User: The target is a UPF0236 family transposase-like protein from the Spiroplasma endosymbiont of Seladonia tumulorum.
Target sequence: MKISNVIRKCDIEYFSSHLFNEFEKIKLEENSCLYIFMDEGFVSLKEDKQIKDFRCRITTFNTGFNFKKCKYNRKVLANKRGFVILKEQKTGEINTENYVQRILMELERYYILPEKFKIIVGGDGDGWIIQTASFLGAKYVLNRFHFSKELKRAF
Starting binder sequence: MRTYSTTVALRFPLKDDPDRPETFAVNVEVSIDDDDLTPEEAEELVERLGLKGAAAKLFQVYGDELDEASLEALREIREQ

The predicted pose of the binder on its target:
Amino acid sequence: MKISNVIRKCDIEYFSSHLFNEFEKIKLEENSCLYIFMDEGFVSLKEDKQIKDFRCRITTFNTGFNFKKCKYNRKVLANKRGFVILKEQKTGEINTENYVQRILMELERYYILPEKFKIIVGGDGDGWIIQTASFLGAKYVLNRFHFSKELKRAF
Amino acid sequence: MRTYSTTVALRFPLKDDPDRPETFAVNVEVSIDDDDLTPEEAEELVERLGLKGAAAKLFQVYGDELDEASLEALREIREQ
């Protein structure tokens, strides 16, 4: 009941991954920065009067601030893309090497990558975020305030 | 355990330009234990989880750009 009311406020569309790859990609400029924010929480699913918890890992990409929109909402990020991984909590953590491979695959889905570019990773300091940044050869920045500061400095 | 991939697209008005709603597409990967599920049950579960994941991402990433009604709708989806 509630889901159908929410769905009427927005158009719910499902795309296969191959259809999404046919959308226009965002061109990254040579020697530019790509910013990746990583965060993980839990979402609950009520099923047959049982509650299952899922790890919900959110990965977002952007190319820095959209200064045309920053005036009212302080900071608005440009060229935003992202993906979500949901994994049942009882099955353990997400494998970091597989996550790195997924990030690289999603990057090529969303962006036309130049020969050289820099990656800056932001997050809350969890070990898996720092490890992921290391595998990517990226600079790591702690928490959202410092991540926003790095975005401003890279411009 | 089996991994499913889907793309969820949601459309919401922006508070700075409410007459031009924006479409937000989110790629979602869902890993579930489907040993005891029919294909139809698994598809329904993946749809529900995909919608929850997309809502969580949109709330976190676009929260400053959405109006209060849209934020409440995303919160409700995420919490069901």
């Amino acid at each position: 009941m509630k889901i159908s009311n929410v769905i009427r406020k927005c158009d719910i569309e499902y795309f296969s991954s191959h259809l999404f790859n046919e959308f226009e990609k965002i061109k990254l400029e040579e020697n530019s920065c790509l910013y990746i924010f990583m965060d993980e929480g839990f979402v609950s699913l009520k099923e047959d009067k049982q509650i299952k918890d899922f790890r919900c890992r959110i990965t977002t990409f952007n190319t820095g601030f959209n200064f045309k929109k920053c005036k009212y909402n302080r900071k608005v990020l440009a060229n935003k893309r992202g993906f979500v991984i949901l994994k049942e909590q009882k099955t353990g953590e997400i494998n970091t090497e597989n996550y790195v491979q997924r990030i690289l695959m999603e990057l090529e889905r969303y962006y036309i990558l130049p020969e050289k570019f820099k990656i800056i990773v932001g997050g809350d300091g969890d070990g898996w975020i720092i490890q992921t940044a290391s595998f990517l050869g990226a600079k790591y920045v702690l928490n959202r305030f410092h991540f926003s500061k790095e975005l401003k400095r890279a411009f | 355990m089996r991994t499913y991939s889907t793309t969820v697209a949601l459309r919401f008005p922006l508070k700075d330009d409410p007459d031009r709603p924006e479409t937000f597409a989110v790629n979602v990967e869902v890993s579930i234990d489907d040993d005891d599920l029919t294909p139809e049950e698994a598809e329904e579960l993946v749809e529900r989880l995909g919608l929850k994941g997309a809502a969580a991402k949109l709330f976190q990433v676009y929260g400053d750009e959405l109006d209060e009604a849209s934020l409440e709708a995303l919160r409700e989806i995420r919490e069901q």
Every structure and every outcome discussed here is a computer prediction, not a laboratory measurement. The first design changes the binder in two places: asparagine 27 to threonine and aspartate 64 to glutamate. How does it fare?

Model: Asn27 sits on the binder's second strand, where it pairs backbone to backbone with the target's Val84 and hydrogen-bonds to the target's Glu106 and Tyr110. Asp64, on the first helix, has no steady contact. The new design scores far below the start, which remains the working design. Thr27 keeps only the bond to Glu106, Glu64 still touches nothing, and the binder shifts on the target. Losing the pairing with Val84 probably hurts, though the shift makes it hard to assign blame.

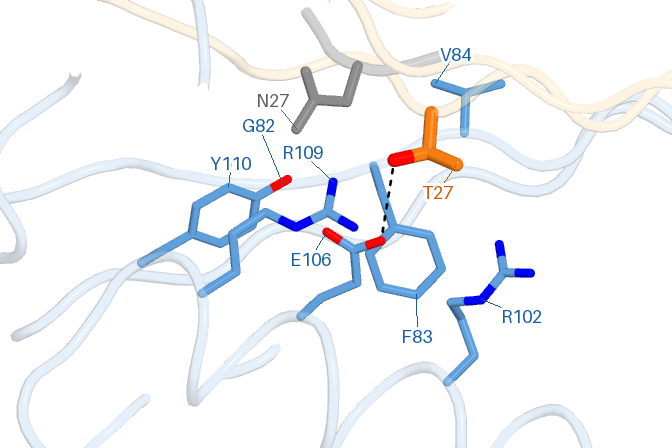
Asparagine 27 to threonine, with the old side chain in gray, the new one in orange and target residues including Val84, Glu106 and Tyr110 in blue. The close-ups each come from a single predicted structure, whose polar contacts are dashed; the discussion ignores those that don't recur across predictions.

User: Next, serine 5 to aspartate and valine 28 to isoleucine, again on the starting binder. What do they do?

Model: Ser5, on the first strand, has no steady contact, while Val28 on the second strand packs against the target's Val84 and Leu86. This design scores above the start, so Asp5 and Ile28 are both carried forward. Asp5 forms a salt bridge with the target's Arg102, a natural match of opposite charges. Ile28 still packs on Val84 but no longer on Leu86. Nearby, the binder's Ala9 gains contact with the target's Phe20, and Arg11 with Phe15. The charge match may help, but the two replacements were not tested apart.

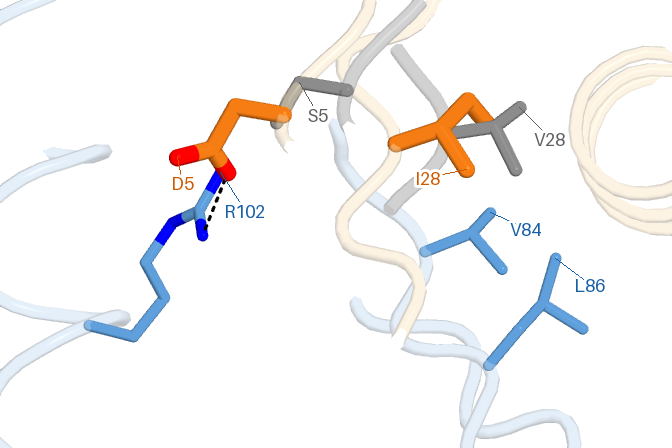
Valine 28 to isoleucine and serine 5 to aspartate, near the target's Val84, Leu86 and Arg102.

User: What if that aspartate 5 becomes tyrosine, together with valine 61 to leucine?

Model: Asp5 holds the salt bridge to Arg102, and Val61, on the first helix, packs against the target's Thr60 and Lys80. The pair scores far below the working design and is dropped. Tyr5 only grazes His18 and Arg102 on the target, whereas Leu61 keeps both of Val61's contacts. Tyrosine carries no charge to offer the arginine, which may be part of the loss, but such a large drop isn't fully explained by the contacts.

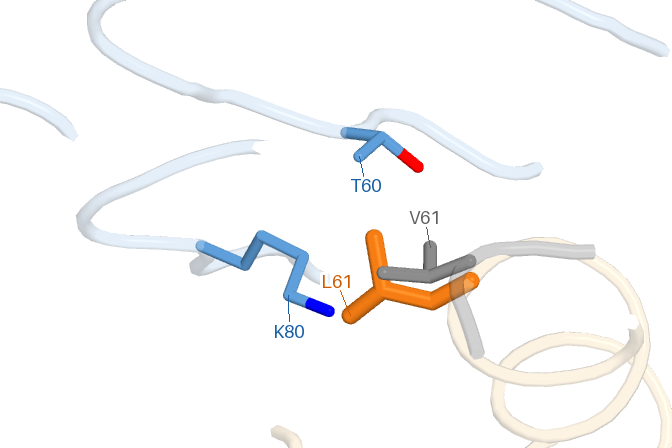
Valine 61 to leucine, beside the target's Thr60 and Lys80.

User: Now leucine 10 to arginine, with glutamate 47 to threonine.

Model: Leu10 lies on the first strand against the target's Ile12 and Tyr14. Glu47, on the first helix, also packs on Tyr14. With both replaced, the design scores far below the working design, which stands. Arg10 keeps Ile12 but loses Tyr14, and Thr47 touches nothing steadily. The binder shifts, and Ala9 loses its backbone pairing with the target's Phe15. A charged side chain is likely a poor fit beside isoleucine and tyrosine, although Thr47 may share the blame.

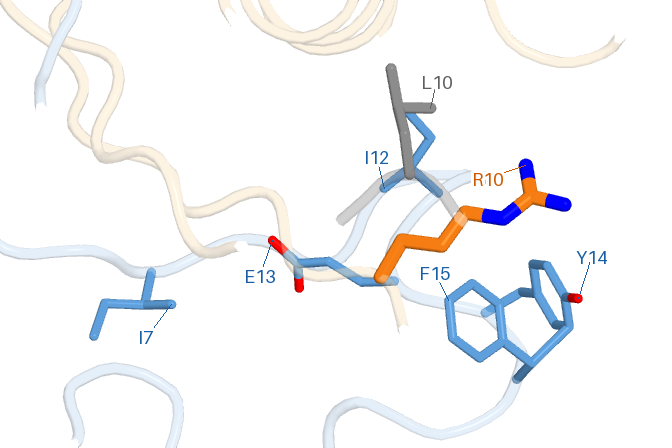
Leucine 10 to arginine, near the target's Ile12, Glu13 and Tyr14.

User: And arginine 11 to tyrosine with valine 30 to aspartate?

Model: Arg11 pairs with the target's Glu13 through the backbone and forms a salt bridge with it, while also packing on Phe15. Val30, on the second strand, packs on the target's Leu86. This design scores far below the working one, and it is set aside. The model can't place the altered binder reliably, so no new contacts can be read from it. One plausible reason is that tyrosine gives up the charge facing Glu13 while aspartate puts a charge against leucine; which matters more is unknown.

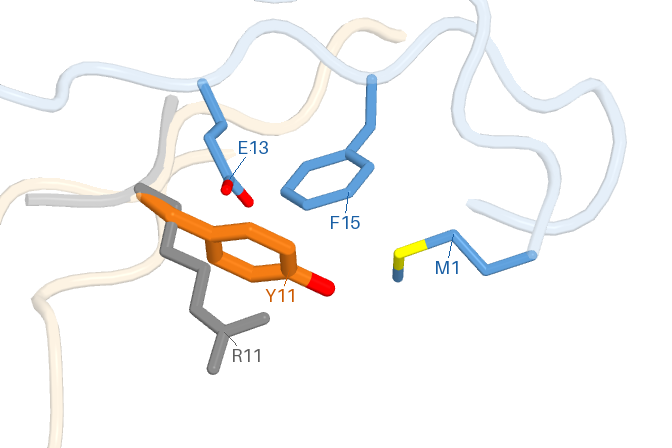
Arginine 11 to tyrosine, with the variant laid onto the earlier design's pose near the target's Glu13 and Phe15.

User: Try lysine 57 to tyrosine and serine 70 to asparagine.

Model: Lys57, on the first helix, packs against the target's Ile58, Thr60, Gly82 and Val84. Ser70, on the second helix, just grazes Cys10 and Ile12. The result scores below the working design, so neither replacement is kept. The binder now sits differently: Tyr57 meets the target's Val6 and Cys10, and Asn70 packs on Phe37, Gly122 and Asn143, with a hydrogen bond to Asn143. With the whole pose changed, the contacts don't show which replacement is responsible.

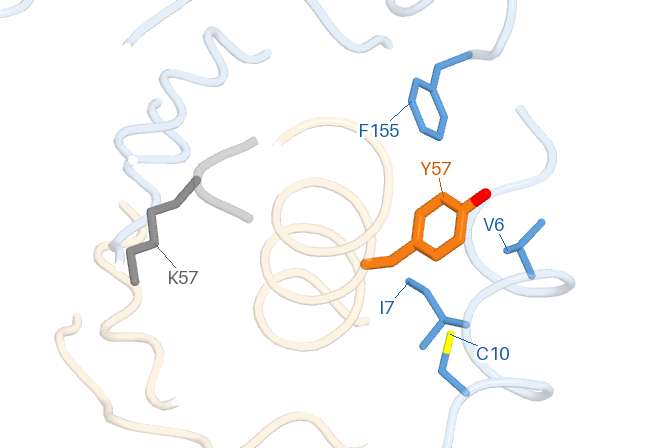
Lysine 57 to tyrosine, with the old binder laid onto the new pose near the target's Val6 and Cys10.

User: What about aspartate 5 to glutamine and asparagine 27 to tyrosine?

Model: Asp5 has its salt bridge to Arg102. Asn27 now packs on the target's Phe23 and Glu106, besides its pairing with Val84 and its bonds to Glu106 and Tyr110. The double replacement scores below the working design, which is unchanged. Gln5 touches nothing steadily. Tyr27 is busy, packing on the target's Phe83, Arg102 and Glu106 and hydrogen-bonding to the last two, yet the binder shifts and Ile28 loses Val84. More contacts at position 27 evidently don't guarantee a better prediction; neutral glutamine's loss of the salt bridge may count against the design.

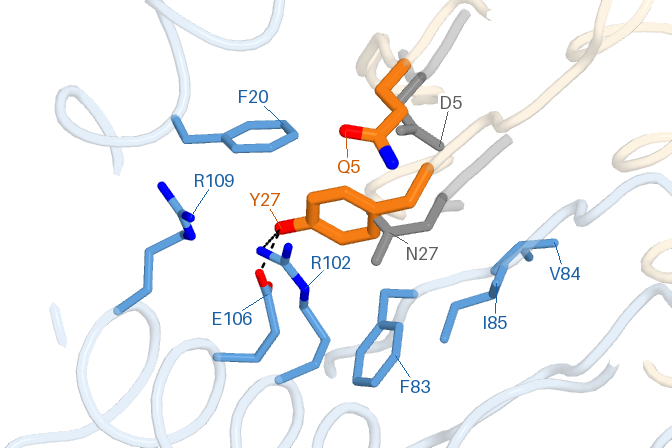
Asparagine 27 to tyrosine and aspartate 5 to glutamine, with the old binder laid onto the new pose near the target's Phe83, Arg102 and Glu106.

User: Position 27 again: asparagine to proline, this time with alanine 25 to arginine.

Model: Ala25, on the second strand, packs against the target's Phe20 and Phe23, and Asn27 has the contacts just described. This design scores above the working design and replaces it, carrying Arg25 and Pro27 forward. Arg25 keeps both phenylalanines and adds a salt bridge to the target's Glu22. Pro27 gives up the side chain's hydrogen bonds but retains the backbone bond to Val84, packing on Phe23, Phe83, Arg109 and Tyr110. The new charge pair and the nonpolar packing both look favorable, but their shares can't be separated.

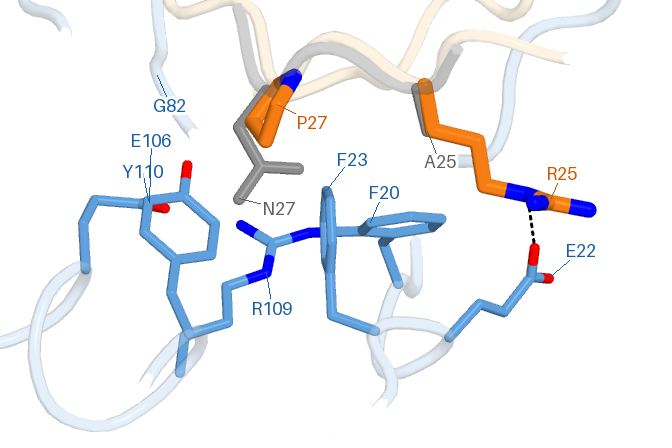
Asparagine 27 to proline and alanine 25 to arginine, near the target's Phe20, Glu22, Phe23 and Tyr110.

User: Then lysine 15 to tryptophan and lysine 57 to valine.

Model: Lys15 is in a loop and has no steady contact; Lys57 packs on the target's Ile58, Gly82 and Val84. The new design scores above its predecessor, making Trp15 and Val57 part of the working design. Trp15 packs on the target's Arg74, and Val57 stays on Ile58 and Gly82. Phe24 also gains Lys80 and Arg81, even though the salt bridges from Asp5 to Arg102 and from Asp16 to Arg74 disappear. An aromatic ring probably suits Arg74 better than another positive charge would.

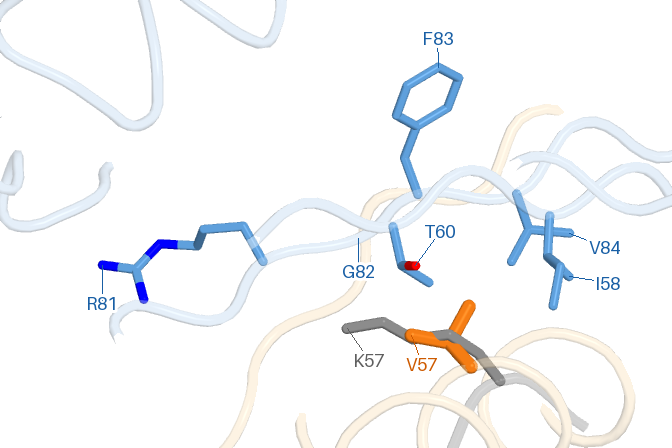
Lysine 57 to valine, near the target's Ile58, Gly82 and Val84.

User: How about aspartate 5 to threonine with phenylalanine 12 to asparagine?

Model: Both are marginal now. Asp5 grazes the target's His18 and Arg102, and Phe12, on the first strand, brushes Asp11 and Ile12. Even so, the altered design scores below the working design, and both originals stay. Thr5 and Asn12 make no steady contact, while Trp15 loses Arg74 and Val26 loses Phe83. Asparagine is more polar than phenylalanine and may suit the spot near Ile12 less well, but the wider losses have no obvious cause.

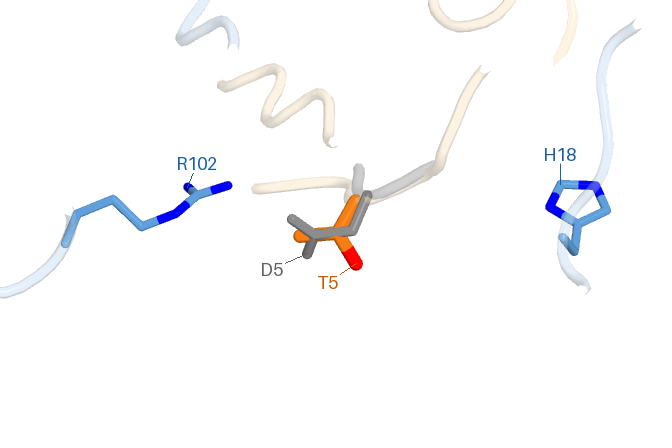
Aspartate 5 to threonine, near the target's His18 and Arg102.

User: Valine 8 to leucine and aspartate 33 to tyrosine?

Model: Val8, on the first strand, packs on the target's Tyr14. Asp33, in a loop, makes a backbone hydrogen bond to Glu88 and a salt bridge with Lys90. The design scores level with the working design, so nothing changes hands. Leu8 packs on Ser16 instead. Tyr33 keeps the backbone bond and packs on the target's Glu88, Lys90 and Thr91, which may make up for the lost charge pair.

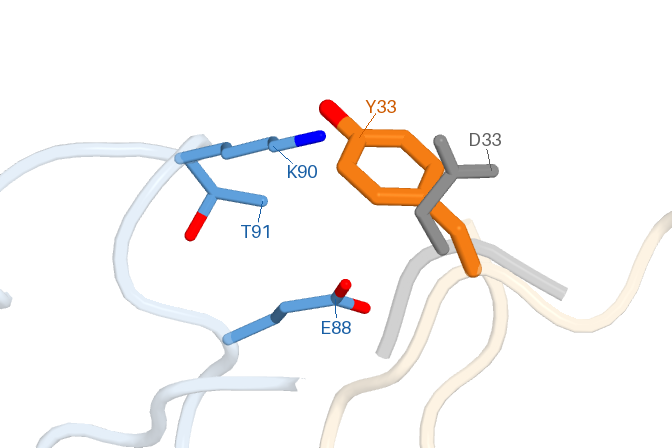
Aspartate 33 to tyrosine, near the target's Glu88, Lys90 and Thr91.

User: Suppose tryptophan 15 becomes arginine and proline 27 returns to asparagine.

Model: Trp15 packs on the target's Arg74, and Pro27 on Phe23, Phe83, Arg109 and Tyr110. The pair scores below the working design, which keeps Trp15 and Pro27. Arg15 places like charge close to Arg74. Asn27 recovers its hydrogen bonds to Glu106 and Tyr110, and the salt bridges from Asp5 and Asp16 return as well. Those polar gains don't rescue the prediction; repulsion at Arg74 is one likely cost.

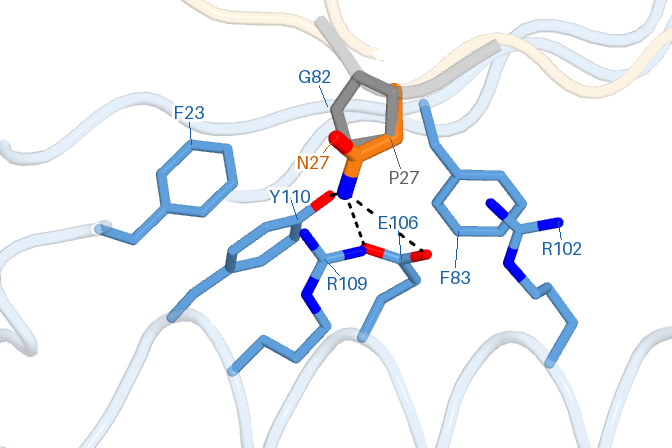
Proline 27 to asparagine, near the target's Phe23, Phe83, Glu106 and Tyr110.

User: Valine 30 to leucine, and isoleucine 32 to serine?

Model: On the second strand, Val30 packs on the target's Leu86 and Ile32 on Phe54. Together the replacements score about even with the working design and aren't adopted. Leu30 reaches both Leu86 and Phe54. Ser32 still packs on Phe54 and adds a hydrogen bond to Glu88, but Asp33 loses its salt bridge to Lys90. Leucine's extra nonpolar contact may offset what serine gives up.

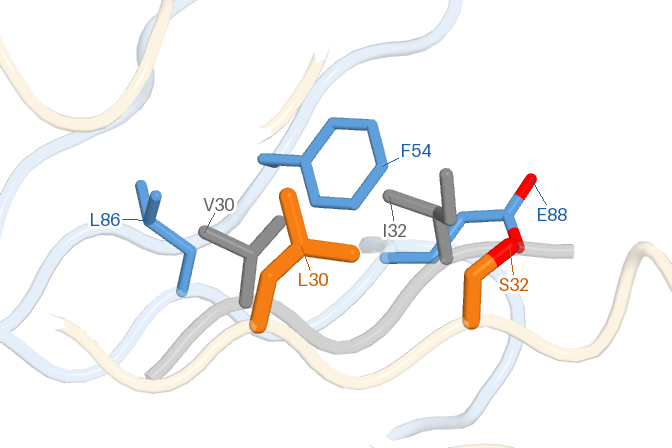
Isoleucine 32 to serine and valine 30 to leucine, near the target's Phe54, Leu86 and Glu88.

User: Proline 13 to alanine with alanine 54 to glycine?

Model: Pro13, in a loop, packs on the target's Asp11, and Ala54, on the first helix, grazes Val84. Again the score is level, and the working design stays put. Ala13 only brushes the target's Lys9, and Gly54 still grazes Val84. Asp5 regains Arg102, while Thr7 and Ala9 lose their backbone bonds to the target's Ser17 and Phe15. Gains and losses seem to cancel, but the contacts don't prove it.

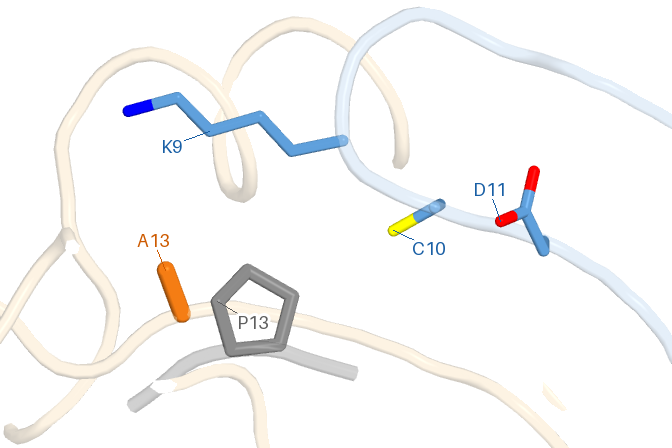
Proline 13 to alanine, near the target's Lys9 and Asp11.

User: Now leucine 49 to isoleucine and glutamate 76 to threonine.

Model: Leu49, on the first helix, packs on the target's Leu45, Phe54 and Leu86. Glu76, on the second helix, forms a salt bridge with the target's Lys9. This version scores no differently in any meaningful way, and the working design is retained. Ile49 keeps all three contacts and adds Val43; Thr76 touches nothing steadily. Swapping one nonpolar side chain for another appears easy here, and the bridge to Lys9 seems to matter little in this pairing.

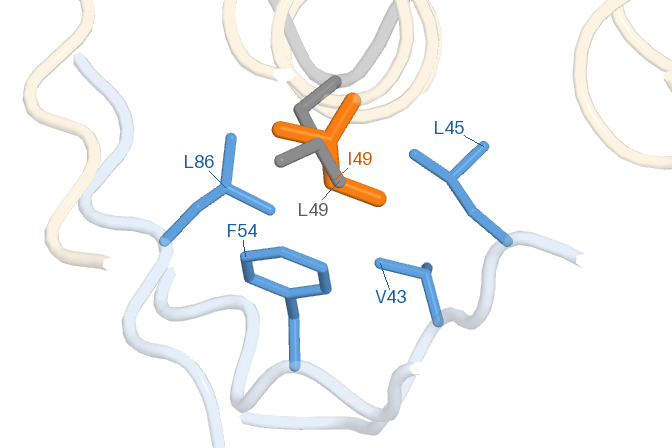
Leucine 49 to isoleucine, near the target's Val43, Leu45, Phe54 and Leu86.

User: Arginine 11 to glutamate, plus glutamate 22 to arginine?

Model: Arg11 pairs with the target's Glu13 by backbone and by charge, whereas Glu22, on the second strand, has no steady contact. This design scores below the working design and is rejected. Glu11 loses every steady contact, and Arg22 ends up near the target's Arg81. The binder shifts, and the backbone bonds of Thr7 and Ala9 go too. Both replacements set like charges near each other, a plausible reason for the drop.

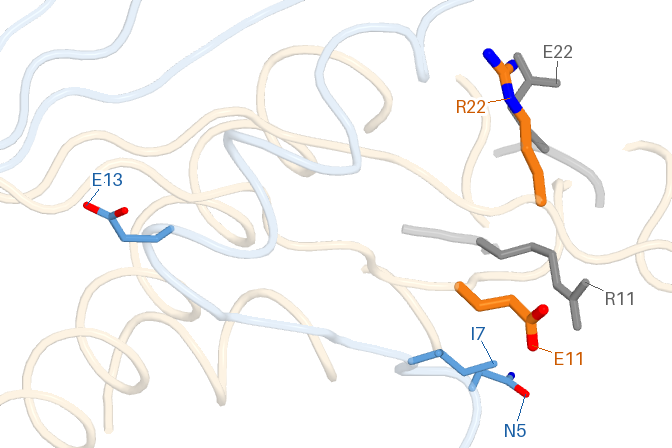
Arginine 11 to glutamate and glutamate 22 to arginine, with the target's Glu13 among the residues drawn.

User: And leucine 10 to isoleucine with leucine 74 to valine?

Model: Leu10 packs on the target's Tyr14, and Leu74, on the second helix, on Ile12. The score is about the same as the working design's, so neither replacement is taken up. Ile10 still packs on Tyr14, while the smaller Val74 merely grazes Ile12. Both sites stay nonpolar, which probably explains the small effect.

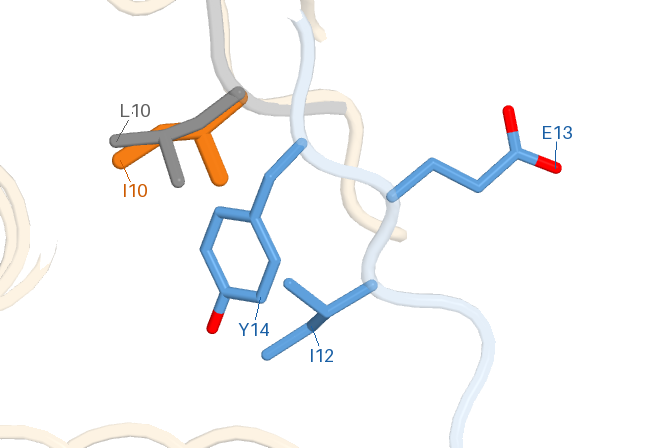
Leucine 10 to isoleucine, near the target's Ile12, Glu13 and Tyr14.

User: Which design comes out best overall?

Model: It is the one carrying Asp5, Trp15, Arg25, Pro27, Ile28 and Val57, and it is predicted to score far above the start.
Best design: MRTYDTTVALRFPLWDDPDRPETFRVPIEVSIDDDDLTPEEAEELVERLGLKGAAAVLFQVYGDELDEASLEALREIREQ

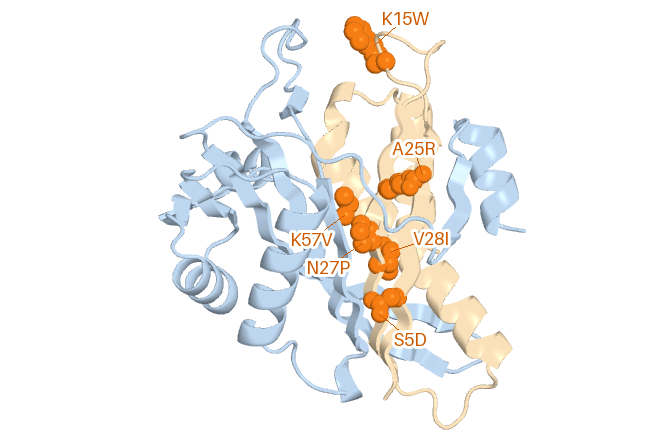
The whole complex, with the target in pale blue, the binder in pale orange and the side chains that differ from the start as orange spheres.

User: So what does this target want from a binder?

Model: The predictions favor two binder strands that pair with the target's own, around Glu13 to Ser17 and Val84 to Glu88, backed by a helix over Ile58, Thr60 and Gly82.

On the first strand, they favor a nonpolar residue at 10, where leucine and isoleucine score alike, and arginine at 11 facing Glu13. Both designs that replaced Arg11 fell, though each carried a second replacement. On the second strand, arginine at 25 suits Phe20, Phe23 and Glu22, and proline at 27 is the best choice seen: threonine, tyrosine and asparagine all appear in lower-scoring designs. Positions 28, 30 and 49 hold nonpolar side chains against nonpolar parts of the target, with some freedom in their exact shape. Valine at 57 and tryptophan at 15 look useful, but they arrived together.

Aspartate at 5 is less certain. Its replacements all came in lower-scoring designs, yet its salt bridge to Arg102 comes and goes without tracking the score.

What to avoid is charge against the nonpolar patches, like charge near Glu13 or Arg74, and counting hydrogen bonds as if each one were a gain.